# Designing a nanobody against a DUF2789 domain-containing protein

Target, a DUF2789 domain-containing protein: MEQPVHPFSELFAQLGLPSDEASIRRFIAEHSPLPGDVRLEEAPFWTPAQAQLLREERIDDADWIVTIDQLNIALHTEAEDTGVSAG

Starting nanobody, numbered sequentially along the chain: QVQLQESGGGLVQAGGSLRLSCAASGSISSIAWIGWYRQAPGKEREQVAGIVNGRRTHYADSVKGRFTISRDNDTVYLQMNSLKPEDTAVYYCAAITVDIKELFESYRYWGQGTQVTVSS

Predicted complex (target, then binder):
């Protein structure tokens, strides 16, 4: 039995960011692409608390692990290639 | 669509070992995560262990050092050692798929569950 999972909304809420779909799309569009040598948690737009959450991987839920991996991919990809655009 | 079939559950004495198996079939190339959850009576289902993108393993704190997850092709295993009565639960194989074309939407699929009972 499959259930839909909306991993970005949960992650953005934990990061203290607007977590509706339009806000998430805007965030990704505004900050992509990161240079390939910049790790996700090292991007300059995070607060120290946000960076710590992303760095420590203390999330033992698969939704979090998958979501963080997908956010890293999205931020390192040109917005037009991901189908994600500023809303 | 992903289909998951678990096996290997049973009754075991405390301190013993069990090995659970989960066979995955269907659209397995879209699996971003595959692993195990468990649910004890009266408790919420909790994640036990998983494999991210076929590469990185992770574990709940309560099972670290005792449980080992591994993958061989389309089958995922959970080796459970030093079992305790509190490990008693229904164990569910689960997989998370991603569809980058649909705004990073993900789906979680469940197996039917296999009972693990650890007697004192």

All structures and outcomes below are computed predictions, and none has been confirmed by experiment.

## Round 1: R56K/I100V/Y107H/Y109F

Relative to the starting design, R56K/I100V/Y107H/Y109F does essentially nothing to predicted binding. In the binder's CDR3, His107 hydrogen-bonds to target Glu2, whereas Tyr107 only grazes target Gln3 and Pro4. Phe109 keeps the tyrosine's contact with Glu2, and Lys56 and Val100 make no lasting contact. A hydrogen bond at an exposed chain end competes with water, which may explain the lack of benefit. The starting design stays.

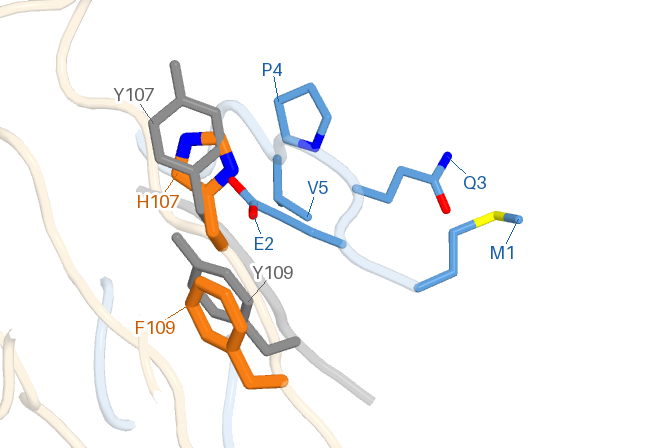
Y107H and Y109F beside target Met1 through Val5, with old side chains in gray, new ones in orange and target residues in blue. Dashes in these pictures mark polar contacts in a single prediction; some don't hold up in repeat predictions, and the text doesn't count them.

## Round 2: I96V

Upon I96V, the complex is predicted to form less readily. Binder Ile96, in CDR3, rests against Ala62, Asp63 and Val66 of a target helix, and the valine variant cannot be placed reliably on the target. Valine is just one methylene smaller, so the result suggests a close fit that needs the full reach of isoleucine. Ile96 is retained.

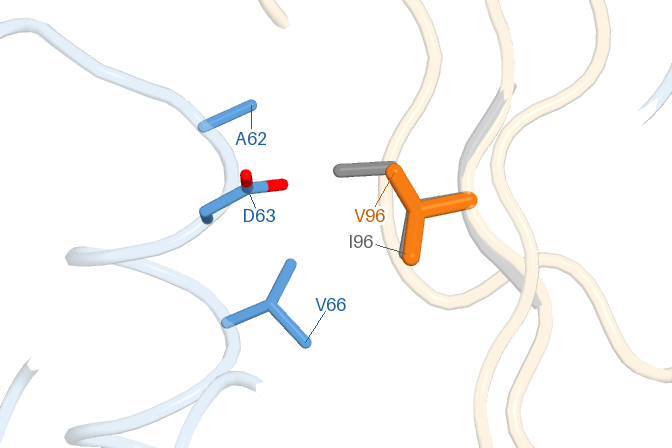
I96V, laid onto the earlier design's pose, with target Ala62, Asp63 and Val66.

## Round 3: E102L/L103F

The predicted outcome for E102L/L103F, compared with the best design so far, is a wash. In CDR3, Leu103 only brushes target Arg25, while the larger Phe103 settles against target Phe8, Glu21, Ile24 and Arg25. Binder position 102 stays clear of the target with either side chain. The ring suits this partly hydrophobic patch, and the contacts do not explain why it brings no gain. Neither edit is kept.

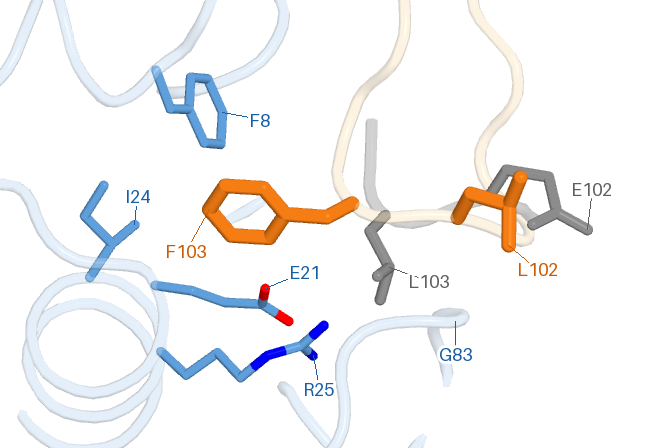
L103F and E102L near target Phe8, Glu21, Ile24 and Arg25.

## Round 4: K101R/L103F

As modelled, K101R/L103F is a non-event for binding. Binder Phe103 finds the same patch as before, and binder Ile96 adds a contact with target Val5. At CDR3 position 101, neither lysine nor arginine engages the target. A broader contact surface again fails to pay, and the starting design stands.

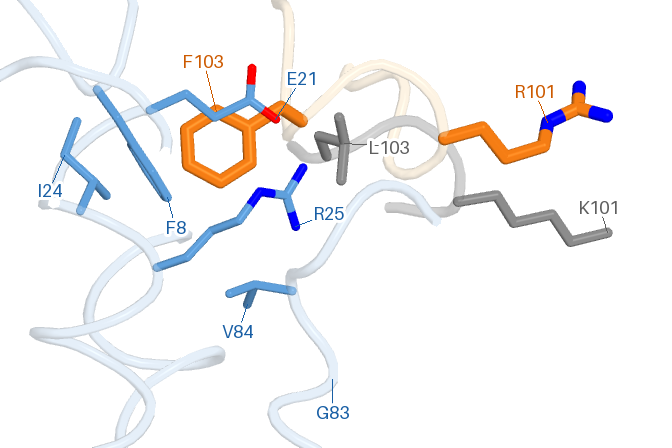
L103F and K101R near target Phe8, Glu21, Ile24 and Arg25.

## Round 5: R56K

When R56K is introduced alone, the predicted complex is no different. This CDR2 edit preserves the positive charge, and neither side chain holds a steady contact with the target. The hydrogen bond from binder Asn53 to target Asp69 disappears without apparent cost. Arg56 remains.

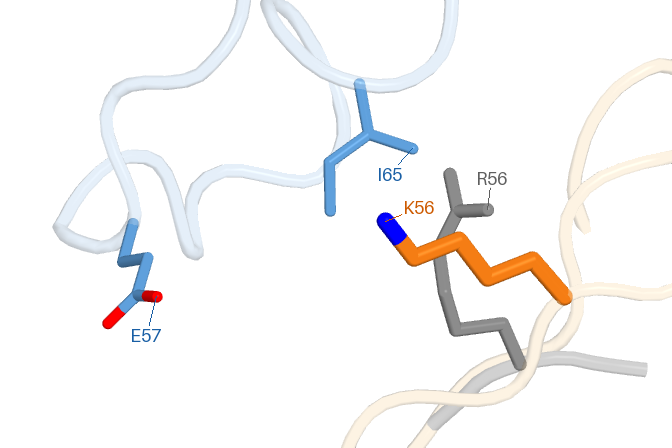
R56K with target Glu57 and Ile65.

## Round 6: N53V

N53V leaves predicted binding essentially where it is in the best design so far. Valine cannot reproduce the hydrogen bond from CDR2 Asn53 to target Asp69, and it makes no substitute contact. Together with round 5, this suggests that the bond contributes little. The edit is not carried forward.

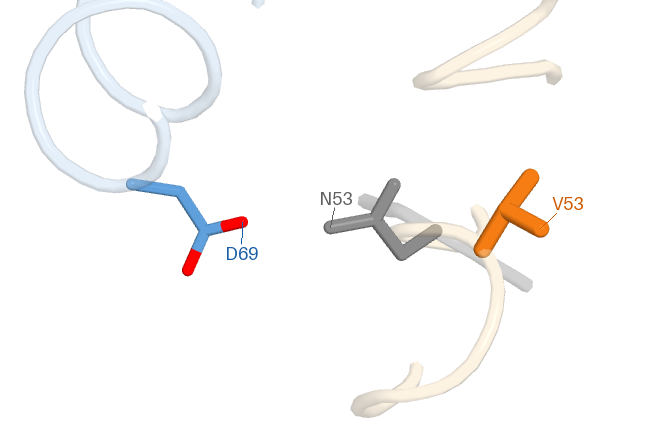
N53V with target Asp69.

## Round 7: W33D/I100S/R108Q/Y109W

With W33D/I100S/R108Q/Y109W, the modelled complex forms less readily, and no dependable binding arrangement emerges. In the starting design, CDR1 Trp33 covers target Ala62 and Val66, and CDR3 Arg108 forms a salt bridge with target Asp63. Aspartate brings negative charge toward an already acidic region, while glutamine removes a complementary positive charge. Either could account for the loss, although the edits to binder Ile100, near target Thr82, and Tyr109, against target Glu2, cannot be excluded. All are discarded.

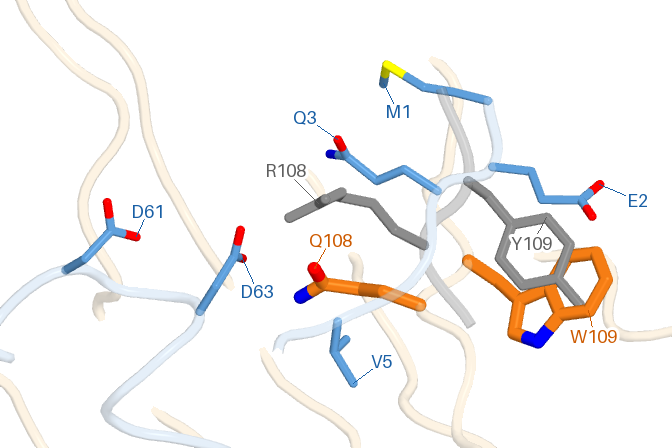
R108Q and Y109W with target Met1, Glu2, Gln3, Val5, Asp61 and Asp63.

## Round 8: K101R/E102R

For K101R/E102R, the computed result against the best design so far is a draw. Binder Arg101 just reaches target Thr82, and Arg102, like the glutamate it replaces, finds no partner. Extra positive charge on CDR3 seems to offer little unless it meets an acidic side chain. The design is left unchanged.

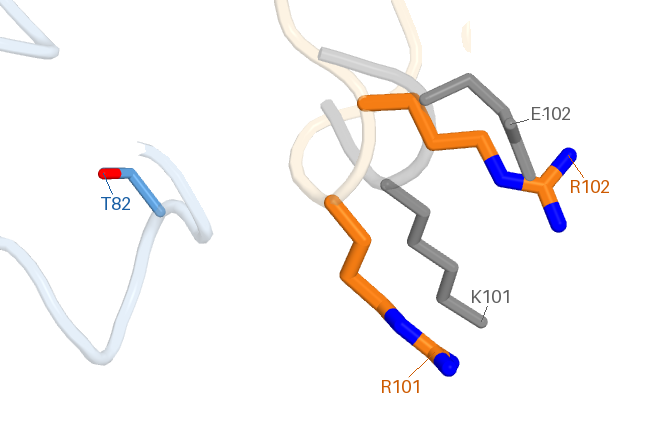
K101R and E102R with target Thr82.

## Round 9: Y107S

By prediction, Y107S is neutral for binding. Binder Ser107 trades the tyrosine's glancing contacts with target Gln3 and Pro4 for a hydrogen bond to target Glu2, much as histidine does in round 1. The tyrosine ring thus appears dispensable, but a polar link to Glu2 is no improvement on it. The edit is set aside.

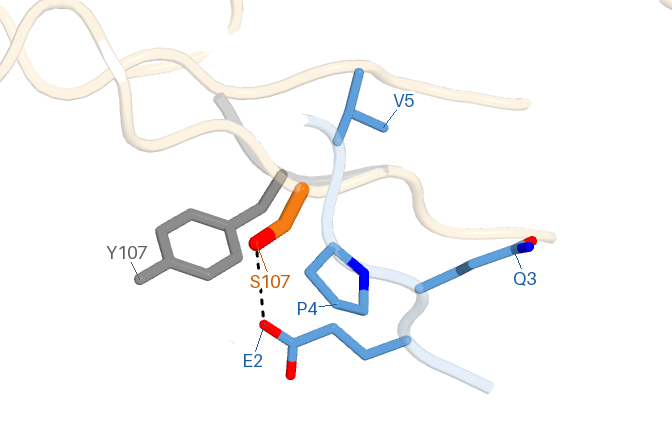
Y107S beside target Glu2, Gln3, Pro4 and Val5.

## Round 10: I100A/E102L/L103F/S106M

When I100A/E102L/L103F/S106M is introduced, the predicted complex is tighter. Binder Ser106 meets target Val5 through a backbone hydrogen bond, whereas Met106 lays a flexible, nonpolar side chain against target Val5, Val66 and Thr67. Phe103 occupies its patch from round 3, and Ala100 and Leu102 make no steady contact.

Because E102L/L103F is neutral on its own, the gain probably requires S106M or I100A. Methionine offers the clearer explanation, since it spans the target's N-terminal segment and a helix, but it is not tested alone. All four edits are carried forward.

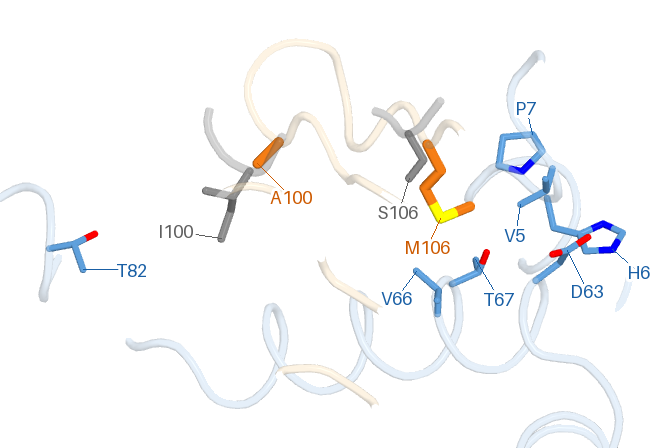
S106M and I100A with target Val5, His6, Pro7, Asp63, Val66, Thr67 and Thr82.

## Round 11: N53S/F104W

Relative to the best design so far, N53S/F104W improves predicted binding. In CDR3, Phe104 touches only target Phe8, but the larger indole of Trp104 also reaches target Ile28, Gln70 and Ala74, spanning several helices. Neighboring binder Phe103 gives up its own contact with Phe8. Binder Ser53 preserves the hydrogen bond to target Asp69, so tryptophan is the likelier, though unproven, source of the gain. Both edits are kept.

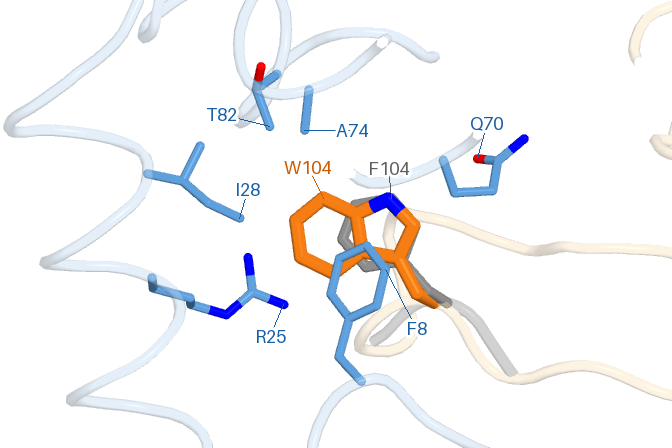
F104W among target Phe8, Arg25, Ile28, Gln70 and Ala74.

## Round 12: F103Y/M106I

Upon F103Y/M106I, the complex is expected to form less readily. Binder Tyr103 keeps target Ile24 but loses Glu21. Binder Ile106 retains the backbone bond to target Val5, yet its side chain contacts Pro7 and Asp63 in place of Val66 and Thr67. Binder Trp104 also exchanges target Gln70 for Arg25. The shorter, branched isoleucine may fit less well than methionine, or the added hydroxyl may be unwelcome. Neither edit survives.

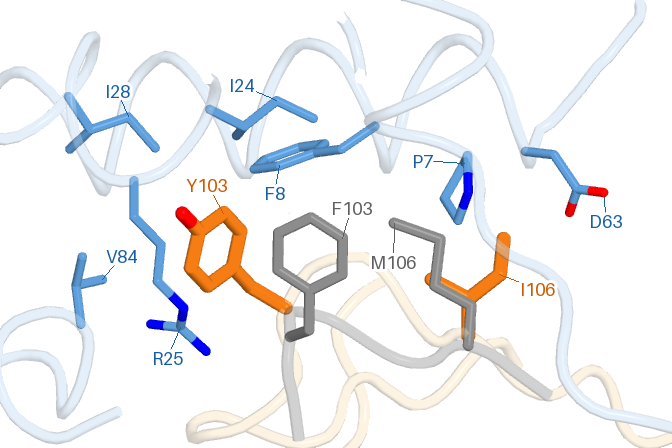
M106I and F103Y with target Pro7, Phe8, Ile24, Arg25 and Asp63.

## Round 13: A32L

The predicted outcome for A32L, measured against the best design so far, is a loss. In CDR1, Ala32 lies lightly against target Val66 and Gln70. Leucine presses on both and the binder shifts. Some contacts form elsewhere, but binder Val98 loses target Gln70 and binder Met106 loses target Val66. The extra bulk appears to displace useful CDR3 contacts, so Ala32 stays.

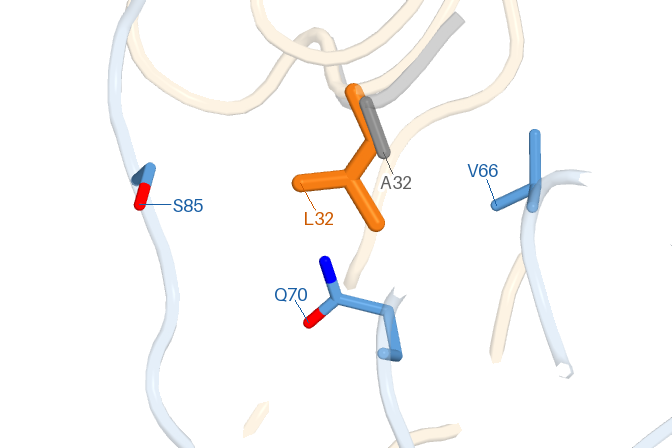
A32L with target Val66 and Gln70.

## Round 14: K101F/M106F

In the model, K101F/M106F is a setback for binding. Binder Phe101 loses the lysine's faint contact with target Arg25. Binder Phe106 touches target Val5 through Phe8, along with Thr67 and Gln70, but misses Val66. Meanwhile, binder Ile96 loses target Ala62 and binder Trp104 loses target Gln70. A rigid ring at 106 may crowd its neighbors despite its wide contact surface, though the two edits are not separated. Both are dropped.

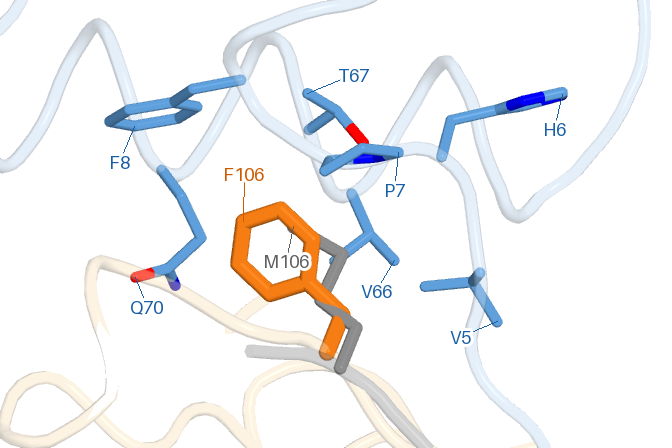
M106F against target Val5 through Phe8, Val66, Thr67 and Gln70.

## Round 15: S53W/H58L/W104L/R108G

When S53W/H58L/W104L/R108G is introduced, the predicted complex is far weaker, with no trustworthy placement of the binder. The edits remove the indole that spans the target's helices and the arginine that pairs with target Asp63. In CDR2, they replace His58, which lies against target Ile65, and put a bulky ring beside target Asp69. With so much disturbed, no single edit can be blamed. The round 11 design stands.

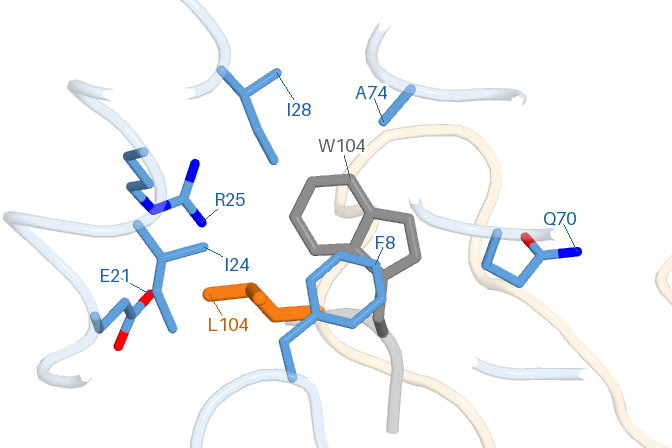
W104L with target Phe8, Glu21, Ile24, Arg25, Ile28, Gln70 and Ala74.

## Round 16: Y107L

Y107L improves predicted binding over the best design so far. Binder Tyr107 rests against target Glu2 in that design, whereas leucine contacts the nonpolar side chain of target Met1. Since serine and histidine hydrogen-bond to Glu2 without benefit, albeit in earlier backgrounds, an aliphatic contact with Met1 appears to be the better use of this position. Leu107 is carried forward.

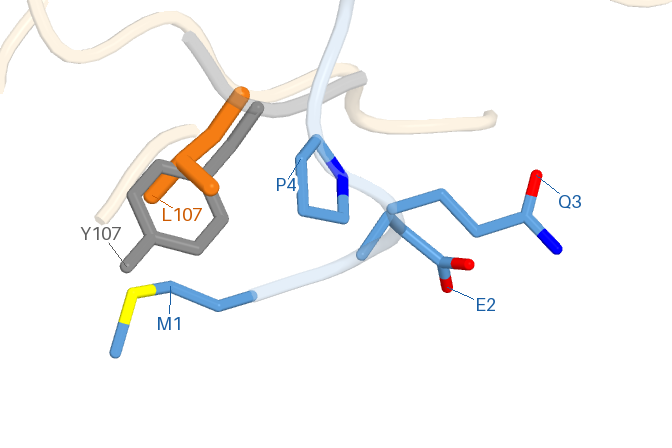
Y107L beside target Met1, Glu2, Gln3 and Pro4.

## Round 17: S53G/L107I

With S53G/L107I, the modelled complex forms more readily. Binder Ile107 keeps target Met1 and adds Pro4, extending the hydrophobic contact along the N-terminal segment. Binder Gly53 gives up the hydrogen bond to target Asp69, which round 6 already suggests is dispensable. Isoleucine's fit is a plausible cause, but glycine's backbone freedom may also help. Both edits are adopted.

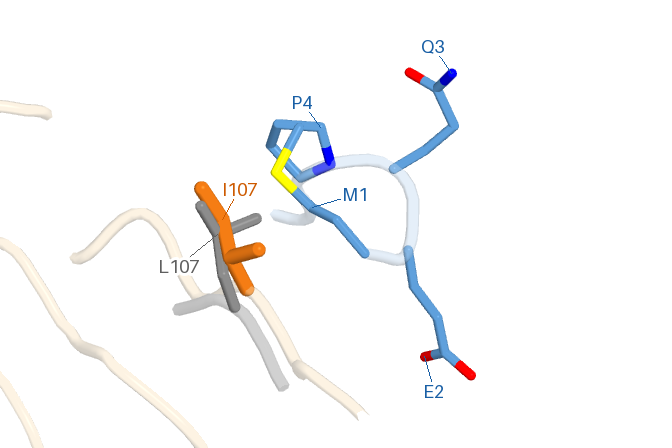
L107I beside target Met1, Glu2, Gln3 and Pro4.

## Round 18: W104P/R108K

For W104P/R108K, the computed result against the best design so far is a large loss. Binder Pro104 still touches target Phe8 and Gln70 but lacks tryptophan's contacts with Arg25, Ile28 and Ala74. Binder Lys108 keeps the salt bridge to target Asp63 and loses the one arginine makes here with Glu2. The binder shifts, and its Phe103 and Glu105 leave target His6. Proline probably both underfills the site and constrains the loop, though lysine may share the cost. Neither edit is kept.

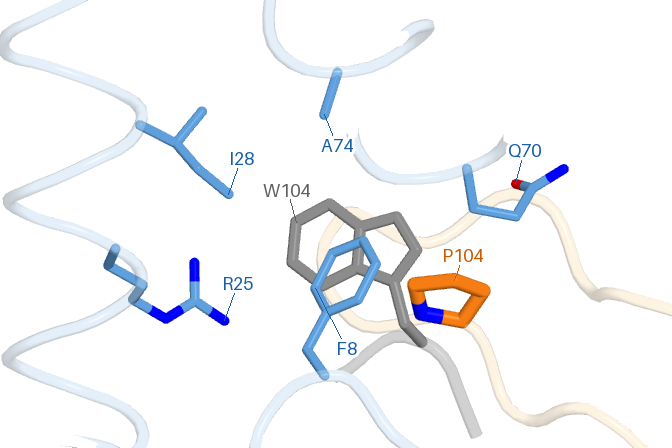
W104P with target Phe8, Arg25, Ile28, Gln70 and Ala74.

## Round 19: F103L/M106A

As predicted by the model, F103L/M106A is a heavy loss for binding. Binder Ala106 retains target Val5 but cannot reach Pro7, Asp63 or Val66. Binder Leu103 exchanges target His6, Glu21 and Ile24 for Phe8 and Val84. The binder shifts, pulling its Trp104 off target Ala74 and bringing its Asp61 close to the like-charged target Asp60. Shrinking both side chains seems to undermine the seating of CDR3, and both edits are rejected.

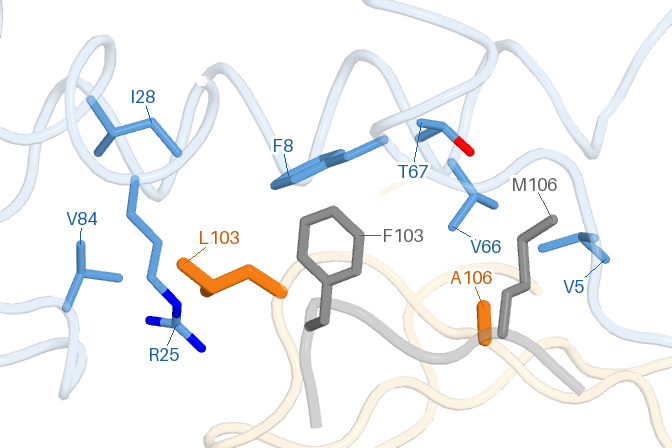
M106A and F103L with target Val5, Phe8, Arg25, Ile28, Val66, Thr67 and Val84.

## The final design and what the target favors

The best design overall comes from round 17 and carries N53G/I100A/E102L/L103F/F104W/S106M/Y107I. Its interface is modelled with confidence, and its predicted binding is far better than that of the starting design.

Final nanobody: QVQLQESGGGLVQAGGSLRLSCAASGSISSIAWIGWYRQAPGKEREQVAGIVGGRRTHYADSVKGRFTISRDNDTVYLQMNSLKPEDTAVYYCAAITVDAKLFWEMIRYWGQGTQVTVSS

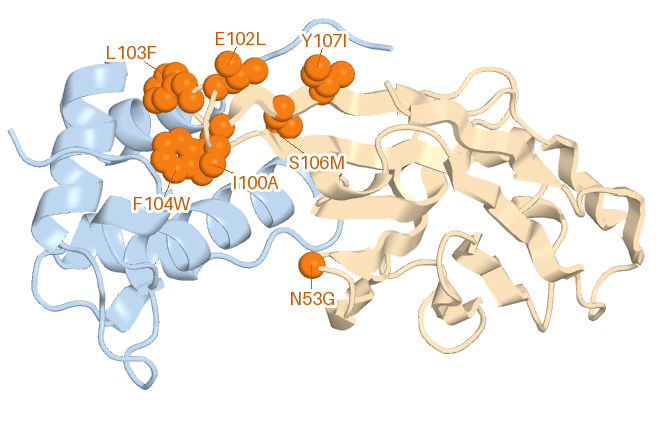
The whole final complex, with the target in pale blue, the binder in pale orange and side chains that differ from the start as orange spheres.

The predictions favor a binder whose CDR3 carries most of the interface with well-fitted hydrophobic side chains. Position 104 suits a large aromatic, tryptophan, spanning target Phe8, Arg25, Ile28, Gln70 and Ala74, with Phe103 alongside on target His6, Glu21 and Ile24. Position 106 suits a long, flexible methionine between target Val5 and Val66. These preferences are inferred from combined edits. Single edits support an aliphatic residue at 107, against target Met1, and isoleucine over valine at 96, against target Ala62 and Val66.

Around this core, the favored design keeps Trp33 over target Ala62 and Val66, Val52 and His58 against target Ile65, and Arg108 paired with target Glu2 and Asp63. Binder Gln47 and Met106 also hydrogen-bond to the target's backbone.

The predictions argue against added bulk at binder position 32 and, less directly, against shrinking 103, 104 or 106, placing a branched or aromatic residue at 106, or adding negative charge near the target's acidic Asp60 to Asp63 stretch. Extra positive charge at binder positions 101 and 102, or hydrogen bonds from binder positions 53 and 107, appear to offer little. New contacts are favored only when the neighboring side chains can still sit well.